Client: The target is cellulose synthase from Acetobacter, or possibly one domain of it: MEPVYCRAGSTLHFSGYPMKVIGMSLFLHELARSFDAQVGSVGRDRFLQDVGRQMAARLGLPPCQTLEMLEMEMNAALALLEWGHVTLAVDTLDKKLVLRHGGLPLVGSMGDPPGWWLVPALAGLYSAWLEQQPDSLSDARMNWSVEKNSEATHVVVLTYGH

The starting design is a 73-residue minibinder: SAEEKLAEIFGQMIGDVARAARKGETDKAKVREILSPLMEEMREVAKSPELEPYLKNFAATVLLYFEPTYSNN

Backbone model:
């Protein structure tokens, strides 16, 4: 996928690699190494959830009337972050929204499970985006787990609801 | 708290870069102008005596990352 302003040779660098693509993954790897050496997992997760919520505040979504529209808007925003993609479904048994997220950048062996350092930030991002919607559930909470299917090595399953 | 403020500023910086990209703006000088107030806020938070040393290091690292990337001299 070519960036919006990309052309042969581009203005400052070829293909229009935005700063967030070229430097951000490496930057997060260095931060994660330093950060995790100093902090327990609970403090890390809380800090990262706060980071994710603030990202959503600056990169908000429009009001969406359908789950399909919400999914489309989330994917458009995730593409700008280069944090992968999501599919949304409703779990009618548990009355929860299920977000299946693929393509989240792994951060070396950092995080829990190893490599999944960014998941708490993703959880904060989705929580804040869902709270922006006009019919958002009160008292809903976000939970997540890494997909156990070995064929989907980069899938995070998040659930939102009571 | 100073920790909550730091997370807030960092998240806002990332969000603002993405929002600029959504508007089609990737000129380093323009992105730097957008980030400049947030970088000032981060410098002020990093001076807080209640901020733990590793978070001061985090703030300094973020500033070092953004300063050369978006500097236009």
């Amino acid at each position: 996928m070519e960036p919006v302003y990309c052309r042969a040779g581009s203005t400052l660098h070829f293909s229009g690699y935005p700063m967030k693509v070229i430097g951000m993954s490496l930057f997060l790897h260095e931060l994660a190494r330093s950060f995790d050496a100093q902090v327990g997992s609970v403090g890390r997760d809380r800090f990262l959830q706060d980071v994710g919520r603030q990202m959503a505040a600056r990169l908000g979504l429009p009001p969406c009337q359908t789950l399909e529209m919400l999914e489309m808007e989330m994917n458009a925003a995730l593409a700008l972050l280069e944090w992968g993609h999501v599919t949304l479904a409703v779990d009618t048994l548990d009355k929860k929204l299920v977000l299946r997220h693929g393509g989240l950048p792994l951060v070396g062996s950092m995080g829990d499970p190893p490599g999944w350092w960014l998941v708490p930030a993703l959880a904060g991002l989705y929580s804040a985006w869902l709270e922006q919607q006009p019919d958002s559930l009160s008292d809903a909470r976000m939970n997540w787990s890494v997909e156990k299917n070995s064929e989907a090595t980069h899938v995070v399953v998040l659930t939102y609801g009571h | 708290s100073a920790e909550e403020k730091l997370a807030e500023i960092f998240g806002q910086m990332i969000g603002d870069v993405a929002r600029a990209a959504r508007k089609g703006e990737t000129d380093k000088a323009k992105v730097r102008e957008i980030l400049s107030p947030l970088m000032e806020e981060m410098r002020e938070v990093a001076k807080s005596p209640e901020l733990e040393p590793y978070l001061k290091n985090f703030a300094a690292t973020v500033l070092l990352y953004f300063e050369p990337t978006y500097s236009n001299n």

Where do they meet?

Consultant: On a largely helical patch of the target, where hydrophobic F27, L31, F35, F47, V51, M55, L59, L80 and L81 lie beside polar Q38, D50, Q54 and R58. The binder covers it with helices 1 and 3. All structures and binding effects here are computed predictions, not measurements. Each round is compared with the parent, the best design so far.

Client: Round 1 is G11H in helix 1, where the glycine grazes the target's V51, Q54 and M55. How does it fare?

Consultant: It ranks far lower than the parent and cannot be placed confidently on the target. Glycine has no side chain, so it probably lets the helices approach more closely than a histidine ring allows.

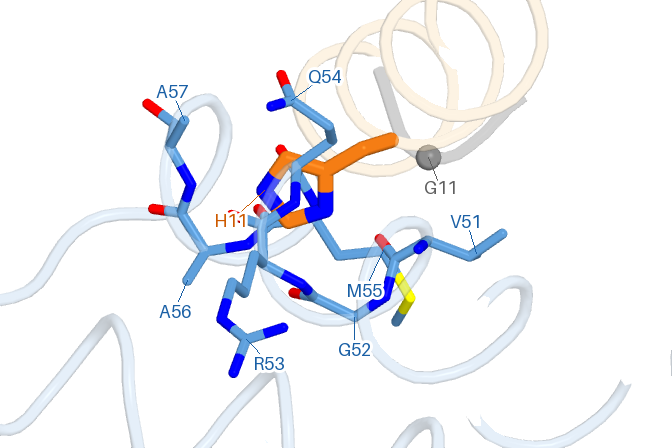
G11H beside target V51, Q54 and M55, with the old residue gray, the new one orange and the target blue. The close-ups each come from a single predicted structure, whose polar contacts are dashed; the description keeps to bonds found in a majority of the models.

Client: Round 2 combines A7Q, F10T, A18R and A21Q in helix 1. A7 rests on target F47 and D50, F10 on V51, and A18 on L59 and L81, while A21 brushes L80. What happens?

Consultant: The set is expected to hurt greatly, and no reliable binding mode emerges. Losing an aromatic ring or pushing a charge between leucines could each be responsible.

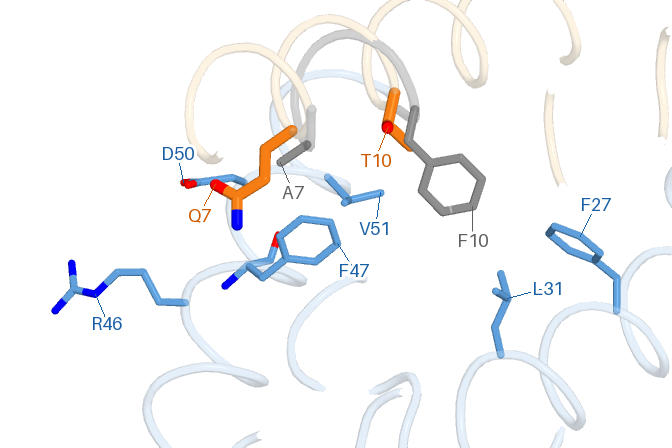
A7Q and F10T near target F47, D50 and V51.

Client: What about R22W in round 3? This helix 1 arginine lies against target L59 and L80 and hydrogen-bonds to the G60 backbone.

Consultant: It scores far below the parent, with its placement uncertain. Rigid tryptophan probably cannot reproduce arginine's combination of a flexible stem and a far-reaching polar tip.

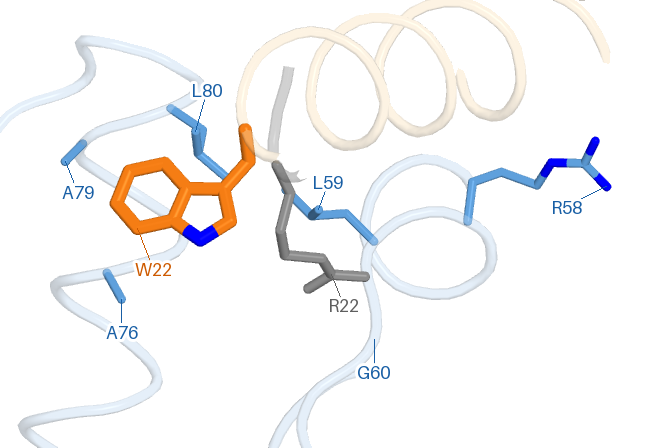
R22W near target L59, G60 and L80.

Client: Round 4 brings E4N, E8H, G11W and G15Y to helix 1. E8 contacts target Q54. More lightly, E4 meets target D50, G11 meets V51, Q54 and M55, and G15 meets M55, R58 and L59.

Consultant: Together they are predicted to destabilize the complex severely, leaving no trustworthy contacts. Large rings replacing two glycines plausibly hold the helix off the target, though no substitution is isolated.

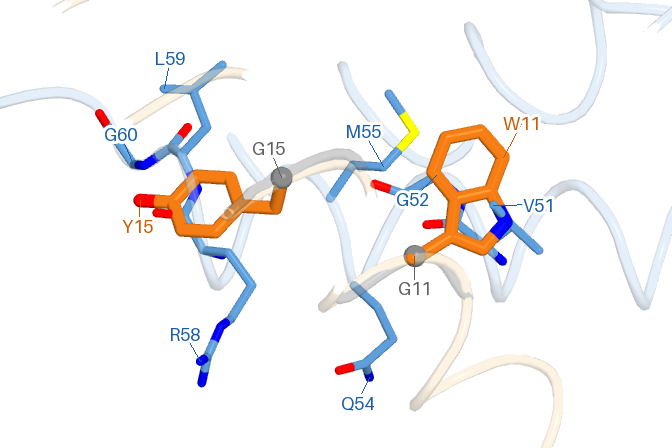
G11W and G15Y beside target Q54, M55, R58 and L59.

Client: Round 5 makes G11M, I14M, A18S and A21M. G11 sits by target V51, Q54 and M55, I14 against M55, A18 against L59 and L81, and A21 near L80. The result?

Consultant: Far inferior by the score, without a dependable docking arrangement. Crowding at binder position 11 would agree with round 1, but a polar serine facing leucines may also contribute.

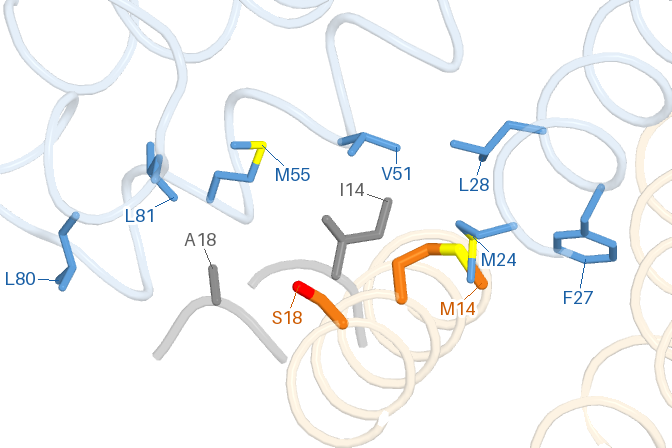
I14M and A18S among target M24, M55, L80 and L81.

Client: Round 6 has E3T, L6G, A18K and Y54R. E3 and L6 lean on target F47, A18 on L59 and L81, and helix 3's Y54 on F35, Q38 and V39.

Consultant: This variant ranks far lower, and its position on the target is unresolved. It removes nonpolar surface and brings charges to hydrophobic contacts, and either could be costly.

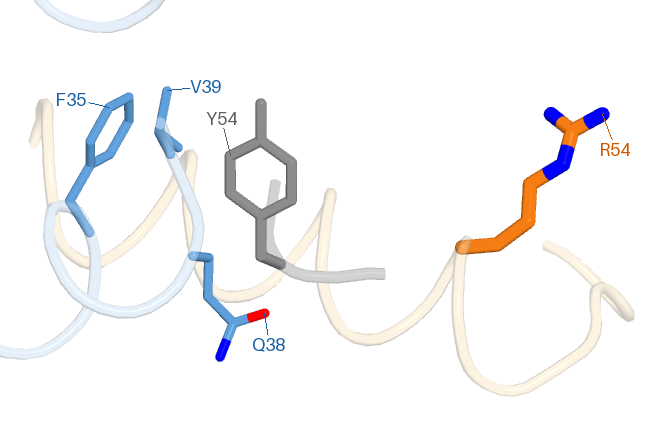
Y54R beside target F35, Q38 and V39.

Client: And round 7, with G15N, V17A, A18G and R19V? G15 skims target M55, R58 and L59, V17 touches M19, and A18 touches L59 and L81. R19 hydrogen-bonds to the backbone of target R58, close to its like charge.

Consultant: It scores far below the parent and yields no convincing complex. Any relief from charge repulsion may be outweighed by lost packing, crowding at position 15 or a helix loosened by the new glycine.

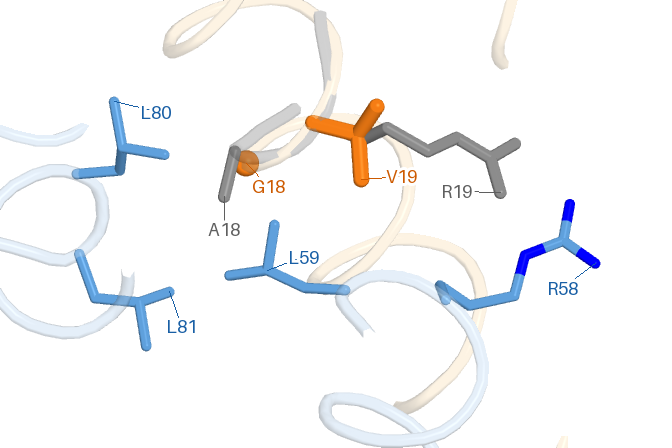
A18G and R19V near target R58, L59 and L81.

Client: Round 8 is T26V, in a binder loop with no consistent target contact.

Consultant: It is expected to hurt greatly, and the binding mode becomes uncertain. The contacts do not explain this. The parent may simply be easy to disrupt, which also tempers the earlier explanations.

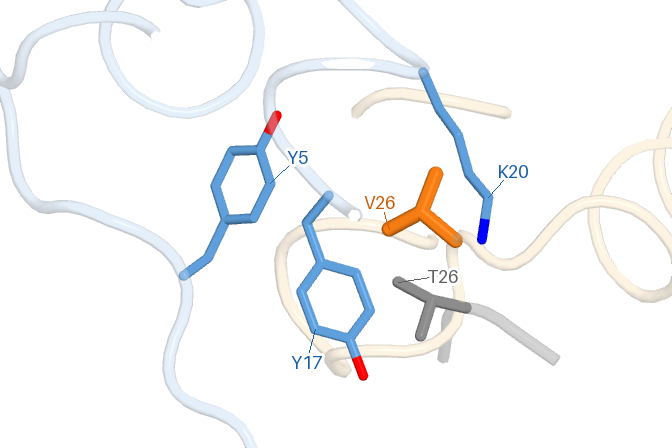
T26V with target Y5, Y17 and K20.

Client: Round 9 is V62A in helix 3, where the valine only grazes target F27.

Consultant: It ranks far higher and becomes the parent. Alanine still just brushes F27, but the binder's F10 now packs against target L31. The smaller side chain may let its neighbors settle onto the hydrophobic patch.

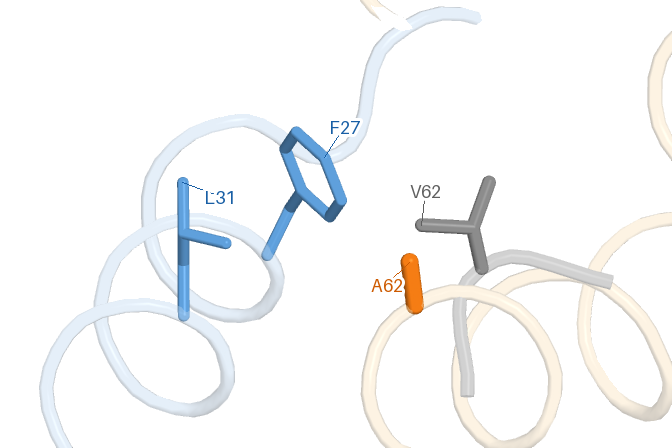
V62A beside target F27 and L31.

Client: Round 10 adds R19A, R22K, T61I and E67D. R19 and R22 hydrogen-bond to the target backbone at R58 and G60, and R22 also touches L59 and L80. In helix 3, T61 now meets target E30, while E67 has no regular partner.

Consultant: The combination is predicted to destabilize the complex strongly, and no placement is reliable. Losing both arginines' hydrogen bonds is one possible cause among several.

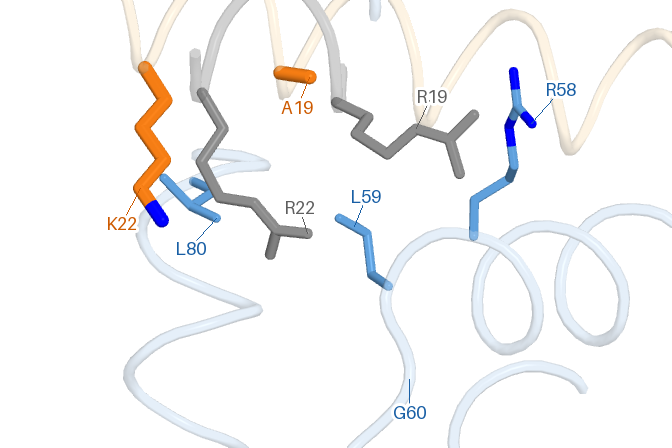
R22K and R19A near target R58, L59, G60 and L80.

Client: How about E8K, A18I, L55M and F58L in round 11? E8 touches target Q54 and A18 touches L59. From helix 3, L55 reaches target F47, and F58 nestles among L31, F35 and F47.

Consultant: By the score it is far inferior, with no clear bound structure. Branched isoleucine may be too bulky at position 18, or leucine may underfill the space of the F58 ring.

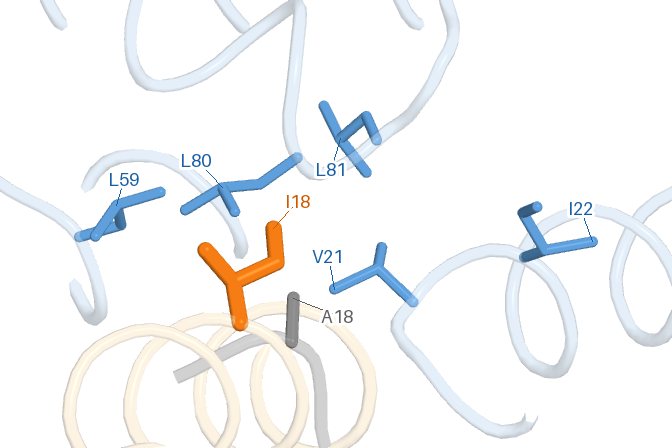
A18I among target L59, L80 and L81.

Client: Round 12 is L64K, at a helix 3 position making no sustained target contact.

Consultant: It scores about level with the parent, which stays. Lysine does not engage the target either, probably explaining the indifference.

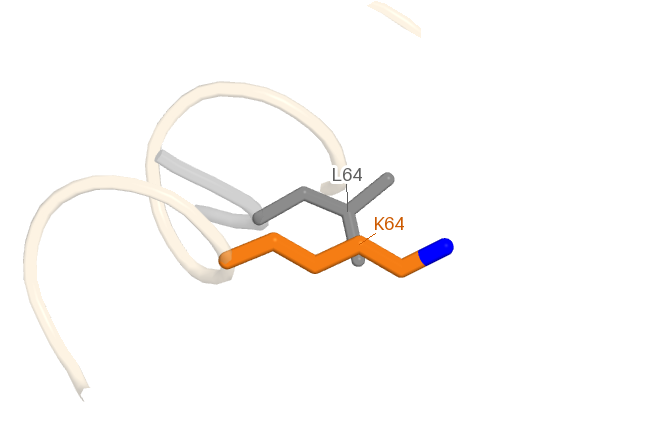
L64K, with no target residue close enough to draw.

Client: Round 13 is E3D, early in helix 1, where glutamate lies against target F47.

Consultant: That ranks lower. Aspartate hardly reaches F47, and the binder shifts. Since the charge is unchanged, glutamate's extra methylene probably supplies useful contact with the ring.

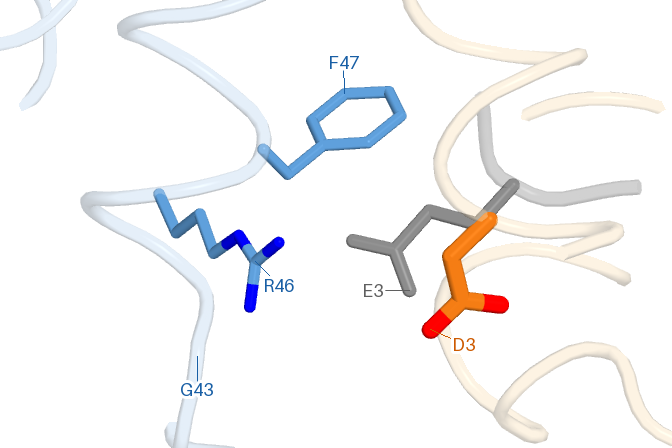
E3D near target G43, R46 and F47.

Client: Round 14 joins V17L, Y54I, L55Q and F58W. V17 now touches target I22, and Y54 lies on F35 and Q38, with a backbone hydrogen bond to Q38. L55 meets target F47, and F58 meets L31, F35 and F47.

Consultant: It scores far below the parent. In a shifted pose, W58 contacts target L31, F35 and Q38 and hydrogen-bonds to S34, but leaves F47. I54 keeps only target Q38, and Q55 skims F35. Binder L17 and F66 reach target M24, while F10 loses V51. The new contacts apparently cannot replace the old hydrophobic fit.

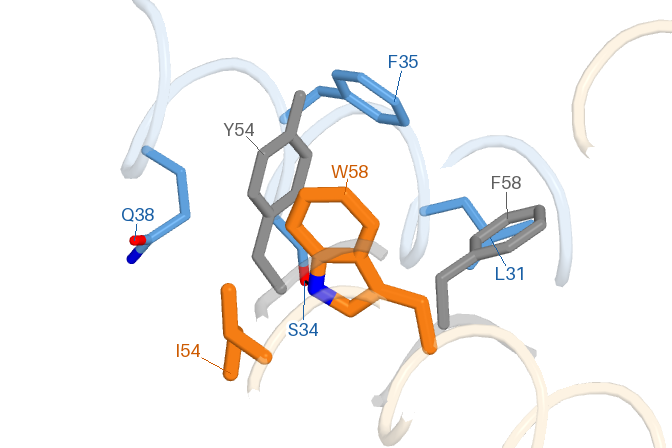
F58W and Y54I beside target L31, S34, F35 and Q38.

Client: Round 15 joins E8K, Q12E, L64K and P68T. In helix 1, E8 rests on target Q54 and Q12 on R58. L64 and P68, in helix 3, lack steady partners.

Consultant: This set is predicted to stabilize the complex, and all four substitutions join V62A in the parent. E12 forms a salt bridge with target R58, K8 keeps Q54, and K64 and T68 remain unengaged. Binder R19 gains packing with target R58, and Y65 with M24. The salt bridge is a plausible contributor, but no variant tests it alone.

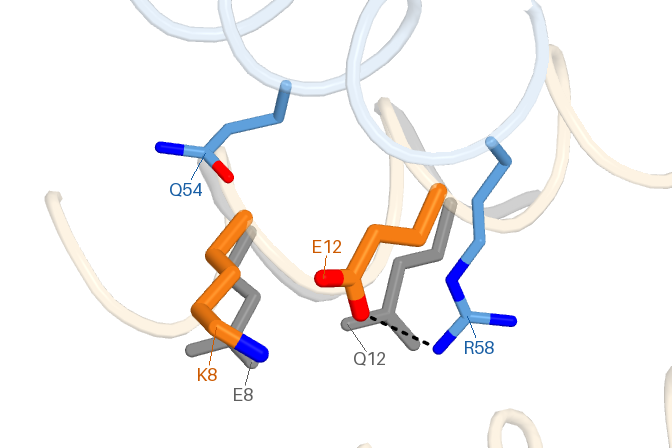
Q12E and E8K beside target Q54 and R58.

Client: Round 16 tries I14V, A21M, F58Y and K64A. I14 contacts target M24 and M55, A21 grazes L80, and F58 contacts L31 and F47. K64 has no lasting contact.

Consultant: It ranks far lower. V14 and Y58 keep those partners, M21 packs against target L80, and A64 stays free, but the binder moves. A18 loses target L81, T61 loses L31 and V17 gains M24, while R19 trades packing on R58 for a hydrogen bond to its backbone. Altered side-chain shapes may disturb the fit elsewhere.

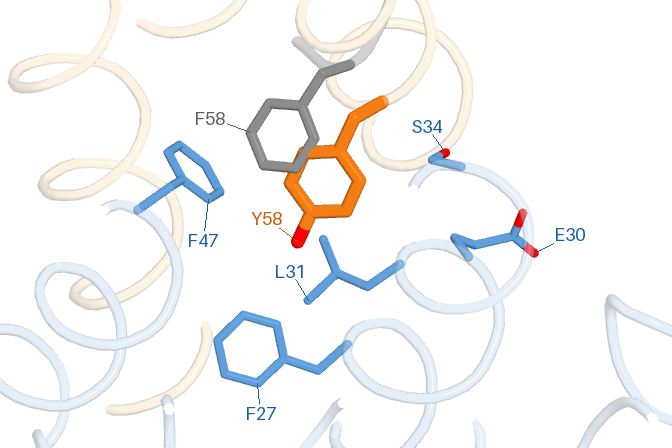
F58Y among target F27, L31, S34 and F47.

Client: Round 17 is G11V, at the glycine lightly touching target V51, Q54 and M55.

Consultant: Valine is expected to hurt severely, and the binder has no credible placement. As with histidine, and the combinations containing tryptophan or methionine here, lack of room is the likely reason.

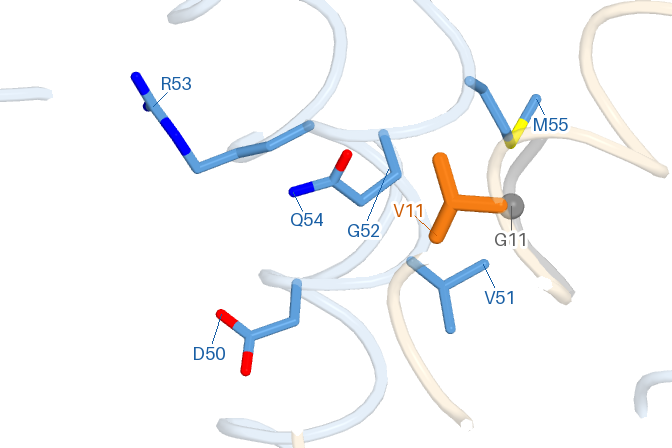
G11V beside target V51, Q54 and M55.

Client: Round 18 is R22K alone. The arginine lies along target L59 and L80 and hydrogen-bonds to the G60 backbone.

Consultant: It is inferior by the score. Lysine retains only L80, and the pose changes. Binder L6 and L55 gain target F47 and A7 gains V51, but F10 loses L28, A18 loses L81 and Y65 loses M24. Positive charge alone seems insufficient without arginine's reach and hydrogen-bonding geometry.

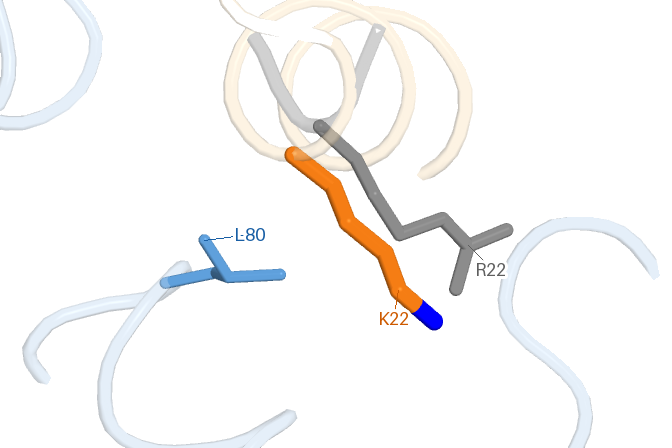
R22K beside target L80.

Client: Which design is best overall?

Consultant: The round 15 design, carrying E8K, Q12E, V62A, L64K and P68T. It ranks far higher than the start and has a confidently predicted interface: SAEEKLAKIFGEMIGDVARAARKGETDKAKVREILSPLMEEMREVAKSPELEPYLKNFAATALKYFETTYSNN

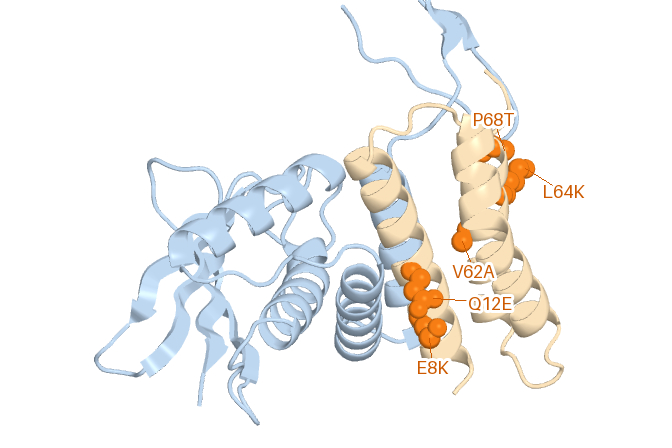
The final complex, with the target pale blue, the binder pale orange and side chains differing from the start as orange spheres.

Client: What does this target want from a binder?

Consultant: The predictions favor a closely fitted hydrophobic face. Binder F10, I14, Y54, L55, F58, T61 and Y65 cover the target's M24, F27, L31, F35, F47, V51 and M55, with alanine preferred to valine at binder position 62. Along the polar edge, acidic E12 and D16 pair with target R58, and binder R22 reaches the target's G60 backbone. Position 64 tolerates leucine or lysine.

They also favor small residues where helix 1 runs close to the target: glycine at 11 and, on evidence from combined substitutions only, glycine at 15 and alanine at 18. They argue against bulk at those positions, lysine or tryptophan at 22, aspartate at 3 and valine at 26. Every set replacing F10, Y54 or F58 also ranks far lower, so keeping those rings is the cautious choice.